Student: A leucine near the end of the target chain lies against both CDR1 and CDR3 of this nanobody. The target is a DUF2020 domain-containing protein from Corynebacterium.

Its sequence is: MAQSAEVNDWSDCPYIGPGWLEETNGQRLTKQGIDTRFPTPACVFWSYQDDPQATVIVRDMPTVDDARAAVDWAAPIDATEPASFDGWEGGRGVVNEHAVYAVQKDTHAVLVWSNQQQTVKSEQIAHEAIANLGL

The starting nanobody is: QVQLQESGGGLVQPGGSLRLSCAASGFISSIPFMRWYRQAPGEEREFVAFIIPSNGSTNYADSVKGRFTISRDNGKNTLYLQMNSLKPEDTAVYFCVALTLGLRESWGQGTQVTVSS

Predicted structure:
Amino acid sequence: MAQSAEVNDWSDCPYIGPGWLEETNGQRLTKQGIDTRFPTPACVFWSYQDDPQATVIVRDMPTVDDARAAVDWAAPIDATEPASFDGWEGGRGVVNEHAVYAVQKDTHAVLVWSNQQQTVKSEQIAHEAIANLGL
Amino acid sequence: QVQLQESGGGLVQPGGSLRLSCAASGFISSIPFMRWYRQAPGEEREFVAFIIPSNGSTNYADSVKGRFTISRDNGKNTLYLQMNSLKPEDTAVYFCVALTLGLRESWGQGTQVTVSS
């Protein structure tokens, strides 16, 4: 199963509205795409730079431990701080110049990267994905 | 859990057309992502097309672009696949699939399409 997002289809993200994303992230949305190798498509959003403004991966893993492994992959314990939200737990921080917010609840994992130097926006994007997918 | 039931399959000559339907037991306007897949005997399931029911965005596998059209009628809670210019290679069981809230994936039972002279 794929672990990182690689766009293979230039459709709109089915769970993050483009207007909402622009307003929340504070960056012009110039293109977006999805990775349909994930059953819940991963979403990638760009502004004018080659580096995406935001990337969202949502997983339903075979086990709780697998969901934790996905979160730890995105937000390594030695490089991030604890994060928690409404029963979700994981990590947050700036890793490789991207603001990551990665959380799990049971077998579900939500992983968000943004191109900021703080995780307020990546957290807001994660919360929006959780709400829109009914998690 | 949404229930999906495909219909509209059958035997058709090459160059012919069929329209598949997928009736859903719930409101499809609230389903984030719906797909058609197909599976020929002895092969893995192959992606055909998807739709985002809330805004109508669609895309297709290269093998069917220009010939197939996915659509929906939110009022009837039905997904469609219009298949034109059918080829023997399109012979397969076609499945309707929905990603629903809570990340549940629901599959229909499939409908057989056979393209043969």
């Amino acid at each position: 199963m794929a672990q990182s997002a690689e766009v293979n289809d230039w459709s709109d993200c089915p769970y993050i509205g483009p207007g909402w994303l622009e307003e929340t992230n504070g960056q012009r949305l110039t293109k977006q795409g999805i990775d349909t190798r994930f059953p819940t498509p991963a979403c990638v959003f760009w502004s004018y730079q080659d580096d995406p403004q935001a990337t969202v991966i949502v997983r339903d893993m075979p086990t709780v431990d697998d969901a934790r492994a996905a979160v730890d992959w995105a937000a390594p314990i030695d490089a991030t701080e604890p994060a928690s939200f409404d029963g979700w737990e994981g990590g947050r921080g700036v890793v490789n110049e991207h603001a990551v917010y990665a959380v799990q609840k049971d077998t579900h994992a939500v992983l968000v990267w943004s191109n900021q130097q703080q995780t307020v926006k990546s957290e807001q994007i994660a919360h929006e994905a959780i709400a829109n997918l009914g998690l | 859990q949404v229930q999906l039931q495909e219909s509209g399959g059958g035997l058709v000559q090459p160059g012919g057309s069929l329209r598949l339907s997928c009736a859903a037991s719930g409101f499809i306007s609230s389903i984030p992502f719906m797909r058609w897949y197909r599976q020929a005997p002895g092969e893995e399931r192959e992606f055909v097309a998807f739709i985002i029911p809330s805004n109508g965005s669609t895309n297709y596998a290269d093998s069917v672009k220009g010939r197939f059209t996915i659509s929906r009628d939110n009022g009837k809670n039905t997904l469609y696949l219009q298949m034109n210019s059918l080829k023997p290679e399109d012979t397969a069981v076609y499945f309707c699939v929905a990603l629903t809230l809570g990340l549940r994936e629901s599959w229909g039972q499939g409908t057989q399409v056979t393209v043969s002279s």

Tutor: That is target L133, which offers a side chain to pack against and a backbone to hydrogen-bond with. Numbering runs sequentially along each chain, without an antibody scheme. Every structure and outcome here is predicted, and none is measured.

Student: Binder N55, in CDR2, only grazes target D12. Would the nanobody bind better or worse after N55S?

Tutor: Better, the prediction says, so this becomes the baseline. S55 rests against target D12, perhaps because the shorter side chain fits more easily beside that loop. Binder L101 also gains contact with target G134, while binder R35 loses its hydrogen bond to the target's P39 backbone.

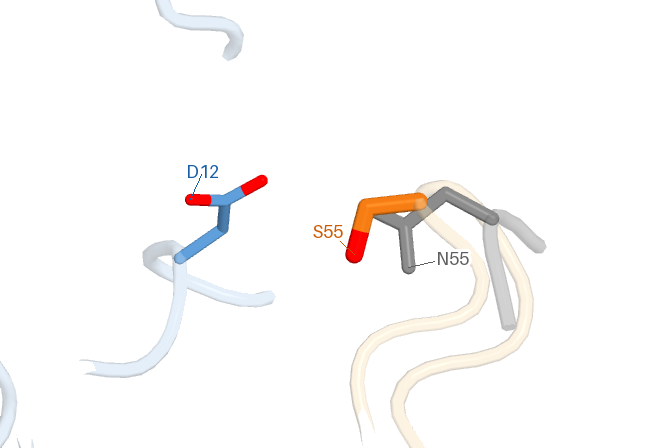
N55S beside target D12, with the old side chain gray, the new one orange and the target blue. Throughout, dashed lines are the polar contacts of just the one model drawn; a bond that most other predictions lack is treated as absent in the text.

Student: Binder I28, in CDR1, has no steady target contact. How does I28T compare with the baseline in affinity?

Tutor: It is predicted to fall far short, and is dropped. No reliable bound arrangement emerges, and the contacts don't explain why.

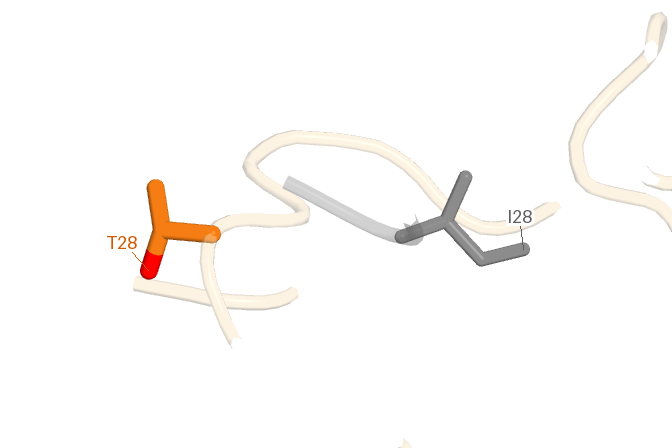
I28T laid onto the earlier design's pose, with no target residue close enough to draw.

Student: Binder P32 brushes target P14 and L133, binder F50 lies against target D9, S11, I34 and T36, and binder L101 meets target L133 and G134. How is binding affected by P32L, F50Y and L101K together?

Tutor: Positively, in the prediction, and all three carry forward. Y50 hydrogen-bonds to target D9 and S11, L32 stays peripheral, and K101 keeps target L133. Binder S55 and S57 both gain hydrogen bonds to target D12. Tyrosine's hydroxyl plausibly suits this polar loop, but no single swap can take the credit.

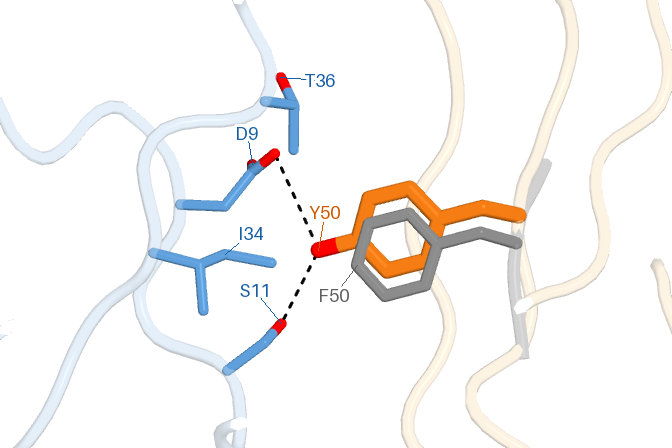
F50Y with target D9, S11, I34 and T36.

Student: In this baseline, binder F33 sits on target P41, binder R35 again bonds to the target's P39 backbone, and binder E105 skims that same proline. Better or worse after F33W, R35H and E105Q?

Tutor: Far worse, by prediction, so the baseline stays. W33 spreads over target I34, T36 and P41, but H35 and Q105 make no steady contact. Histidine may lack arginine's reach, though any of the swaps could contribute.

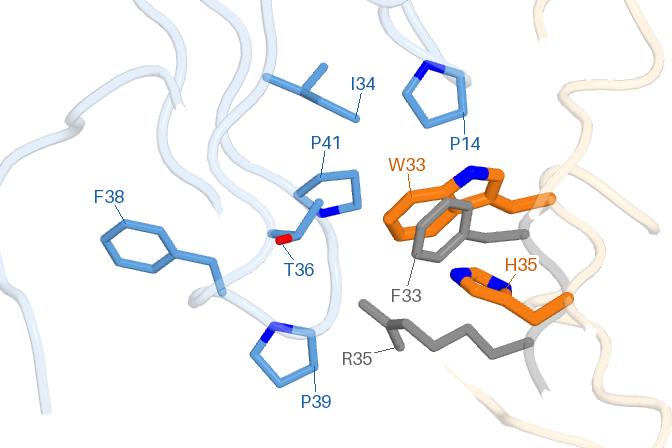
F33W and R35H with target I34, T36, P39 and P41.

Student: Binder N59 touches and hydrogen-bonds to target D9. How does N59V, combined with F33W and R35H, compare with the baseline?

Tutor: Its computed affinity is much lower, and it isn't kept. W33 meets target P14, P41 and L133, H35 touches target P39 without the hydrogen bond, and V59 lies against target D9 and I34. Binder Y50 loses its bonds to target D9 and S11. The added packing seems a poor trade for those polar contacts.

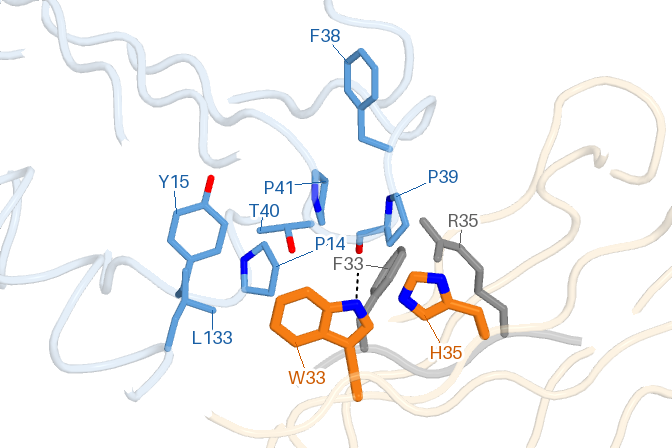
F33W and R35H with target P14, P39, P41 and L133.

Student: Binder L103, in CDR3, nestles among target T40, V58, D60, H108, L133 and L135, while binder I28 still has no steady partner. What do I28T and L103I do to binding?

Tutor: They are predicted to improve it, and both enter the baseline. I103 keeps the same neighbours, and T28 stays out of contact. Packing against target D12 passes from binder S55 to I52. Isoleucine's branching may fit the pocket better, but that swap isn't isolated. Nor do the contacts explain why I28T is tolerated here after faring so badly alone in an earlier baseline.

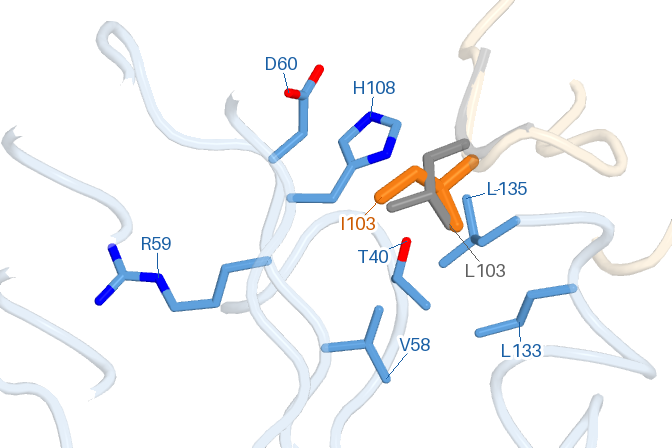
L103I among target T40, V58, D60, H108, L133 and L135.

Student: With binder F33 on target P41, binder N59 bonded to target D9 and binder I103 in that pocket, would F33W, N59V and I103L bind better or worse?

Tutor: Much worse, as modelled, so none is kept. W33 reaches more of the target, but L103 loses target T40, V58 and D60. V59 merely touches target D9, and the hydrogen bonds from binder Y50 to target D9 and binder S55 to target D12 disappear. Both CDR2 and CDR3 appear to loosen.

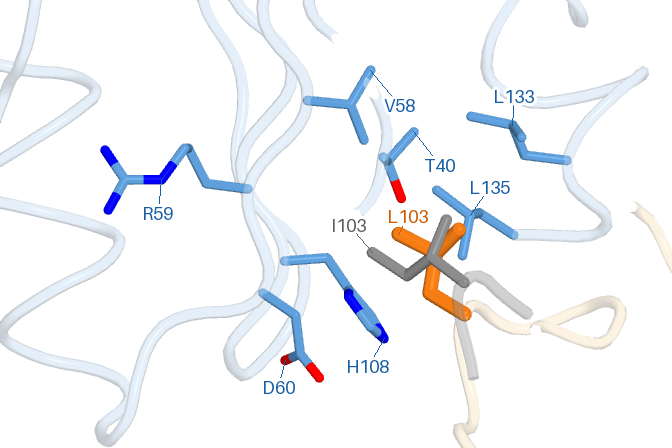
I103L with target T40, V58, D60, H108, L133 and L135.

Student: How does N59V alone compare, changing only that partner of target D9?

Tutor: It falls far below the baseline in predicted affinity and is discarded, with no dependable placement on the target. Valine's side chain cannot donate a hydrogen bond, so the likely cost is leaving the aspartate beside a nonpolar group where it had an amide partner.

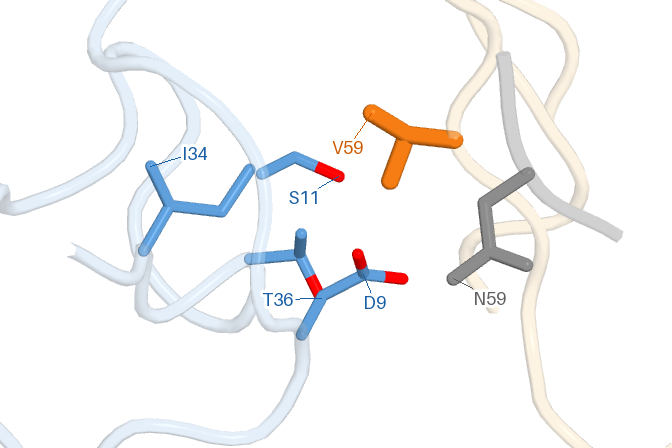
N59V with target D9, S11, I34 and T36.

Student: And how is binding affected by just F33W and R35H, at the positions touching target P41 and P39?

Tutor: Very negatively, the prediction suggests, and the baseline stands. There is no trustworthy pose to inspect. Tryptophan's bulk, the loss of arginine's reach, or both could be responsible.

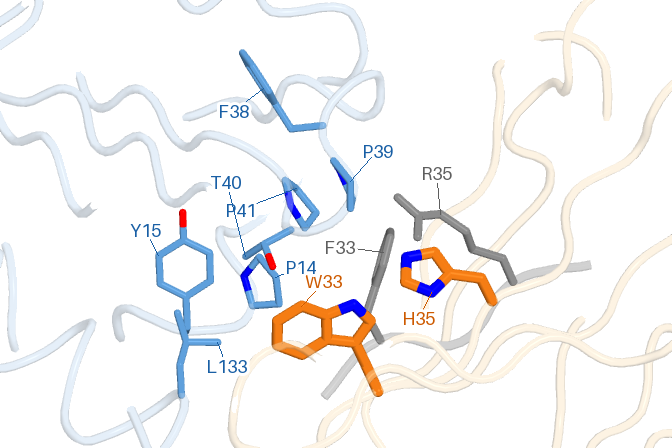
F33W and R35H near target P14, P39, T40 and P41.

Student: Binder R35 bonds to target P39, which binder E105 grazes, and binder I103 fills the pocket. Better or worse with R35H, I103L and E105Q?

Tutor: Predicted binding is far worse, so these are set aside. H35 and Q105 have no steady partners, L103 loses target D60, and binder I52, S55 and S57 lose their packing or hydrogen bonds with target D12. A variant with H35 can thus fare badly without tryptophan, although histidine's own share remains unclear.

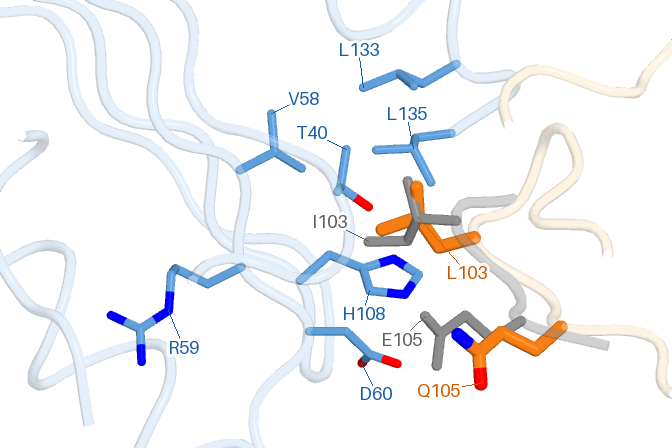
I103L and E105Q with target T40, V58, D60, H108 and L133.

Student: Binder I103 has target D60 among its neighbours, along with V58, L133 and L135. How does I103R measure up to the baseline?

Tutor: It is expected to bind far more weakly and isn't adopted. No convincing complex forms in the model. Despite the nearby aspartate, much of this pocket is nonpolar, and burying a long, charged side chain there is probably costly.

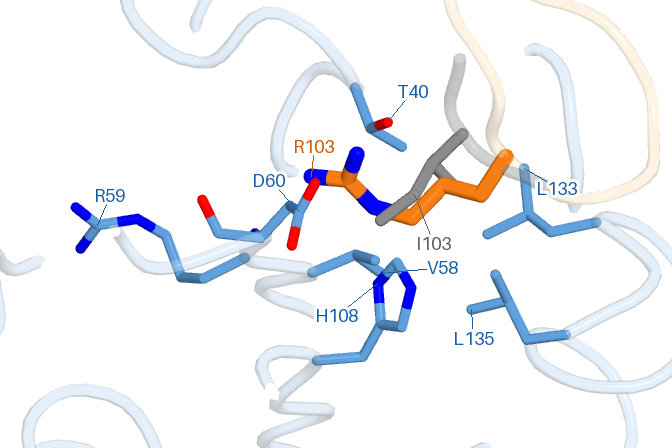
I103R with target V58, D60, H108, L133 and L135.

Student: Binder I52 lies against target D12 and P14. What effect does I52R have?

Tutor: A strongly negative one on predicted binding, so isoleucine stays. The variant has no well-defined pose. Arginine could in principle pair with the aspartate, but this spot may need compact hydrophobic contact with the proline more.

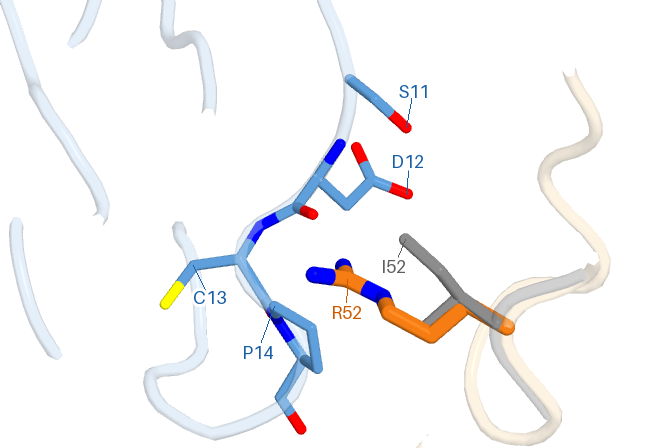
I52R laid onto the earlier design's pose, with target S11, D12, C13 and P14.

Student: Binder P53 makes no steady contact. Is binding better or worse when P53A joins F33W and R35H, the swaps facing target P41 and P39?

Tutor: Far worse, as computed, and the baseline holds. The nanobody shifts: W33 moves onto target P14, Y15 and L133, H35 bonds to the target's P39 backbone, and A53 stays out of contact. Binder Y37 and F47 pick up target T36, but binder Y50 loses target D9. Histidine can make the backbone bond, then, but here it comes in a pose that seems to compromise CDR2.

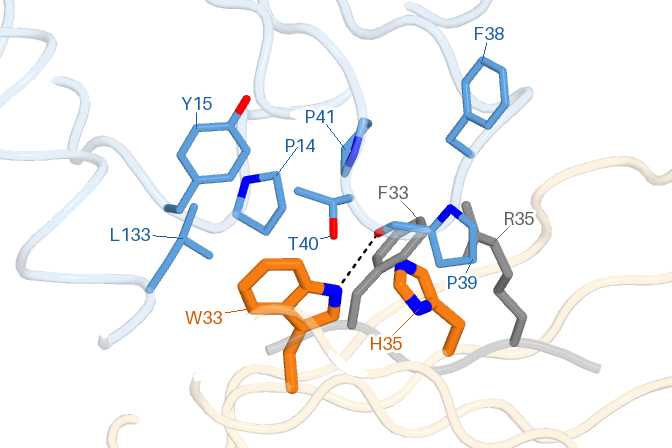
F33W and R35H with target P14, Y15, P39 and L133.

Student: Binder S55 and N59 hydrogen-bond to target D12 and D9 respectively, and binder L99 rests on target T40. How does a variant with S55E, N59D and L99P compare?

Tutor: It trails the baseline badly in predicted affinity and is dropped. Its placement is uncertain. The new carboxylates would probably repel the target's aspartates, and proline could distort CDR3, but these effects can't be separated.

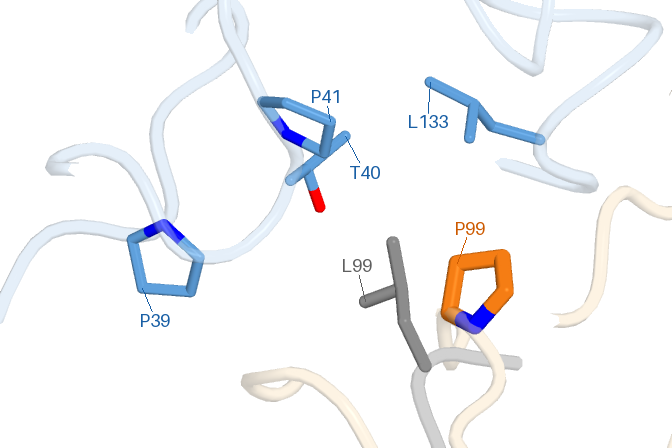
L99P with target P39, T40, P41 and L133.

Student: How is binding affected by N59V with I103L, changing the partner of target D9 and the pocket residue together?

Tutor: It is predicted to suffer greatly, so neither is kept. No reliable pose appears. N59V does the same alone, so this step says little about leucine.

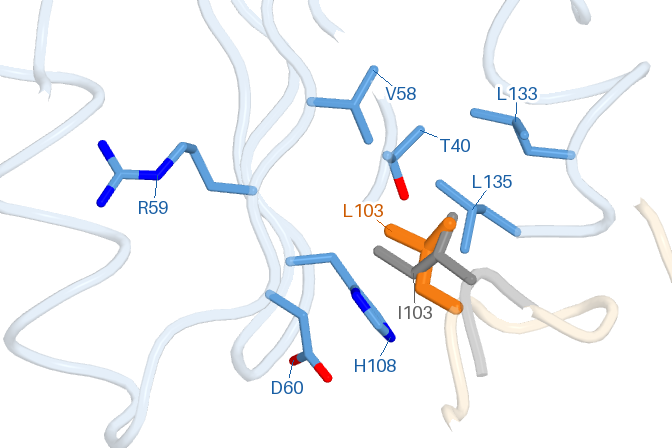
I103L beside target T40, V58, H108, L133 and L135.

Student: Binder F33 sits on target P41. Would the nanobody bind better or worse after F33V?

Tutor: Better, by prediction, and the swap is kept. V33 touches both target P14 and P41. Binder S57 gains contact with target S11 and a hydrogen bond to the target's D12 backbone, while binder S55 trades its bond to D12 for packing. Binder L32 and I52 lose contact with target L133 and D12 respectively. A smaller side chain may let the surfaces settle together more comfortably.

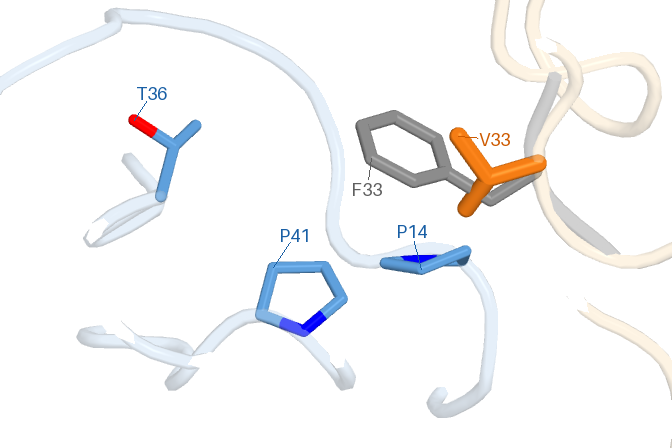
F33V with target P14, T36 and P41.

Student: Which design comes out best overall?

Tutor: That one, with predicted binding far better than the starting nanobody's. It carries I28T, P32L, F33V, F50Y, N55S, L101K and L103I.

Its sequence is: QVQLQESGGGLVQPGGSLRLSCAASGFTSSILVMRWYRQAPGEEREFVAYIIPSSGSTNYADSVKGRFTISRDNGKNTLYLQMNSLKPEDTAVYFCVALTKGIRESWGQGTQVTVSS

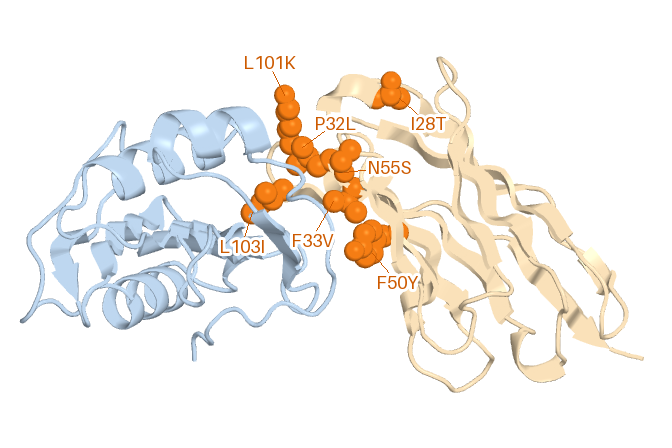
The whole final complex, with the target pale blue, the binder pale orange and side chains that differ from the start as orange spheres.

Student: So what does this target want from a binder?

Tutor: Facing target D9, S11 and D12, the predictions favor neutral hydrogen-bond donors: binder Y50 and N59, with small serines at 55 and 57. Against target P14 and P41, they favor compact hydrophobic side chains, binder V33 and I52, while binder R35 reaches the target's P39 backbone. In CDR3, they favor I103 in the pocket by target H108, L133 and L135, with binder L99 on target T40 and binder G102 bonded backbone to backbone with target L133.

The clearest things to avoid are valine at binder position 59 and arginine at 52 or 103, each predicted to be very damaging alone. Tryptophan at 33, histidine at 35 and acids facing the target's aspartates are also suspect, though they appear only in combinations.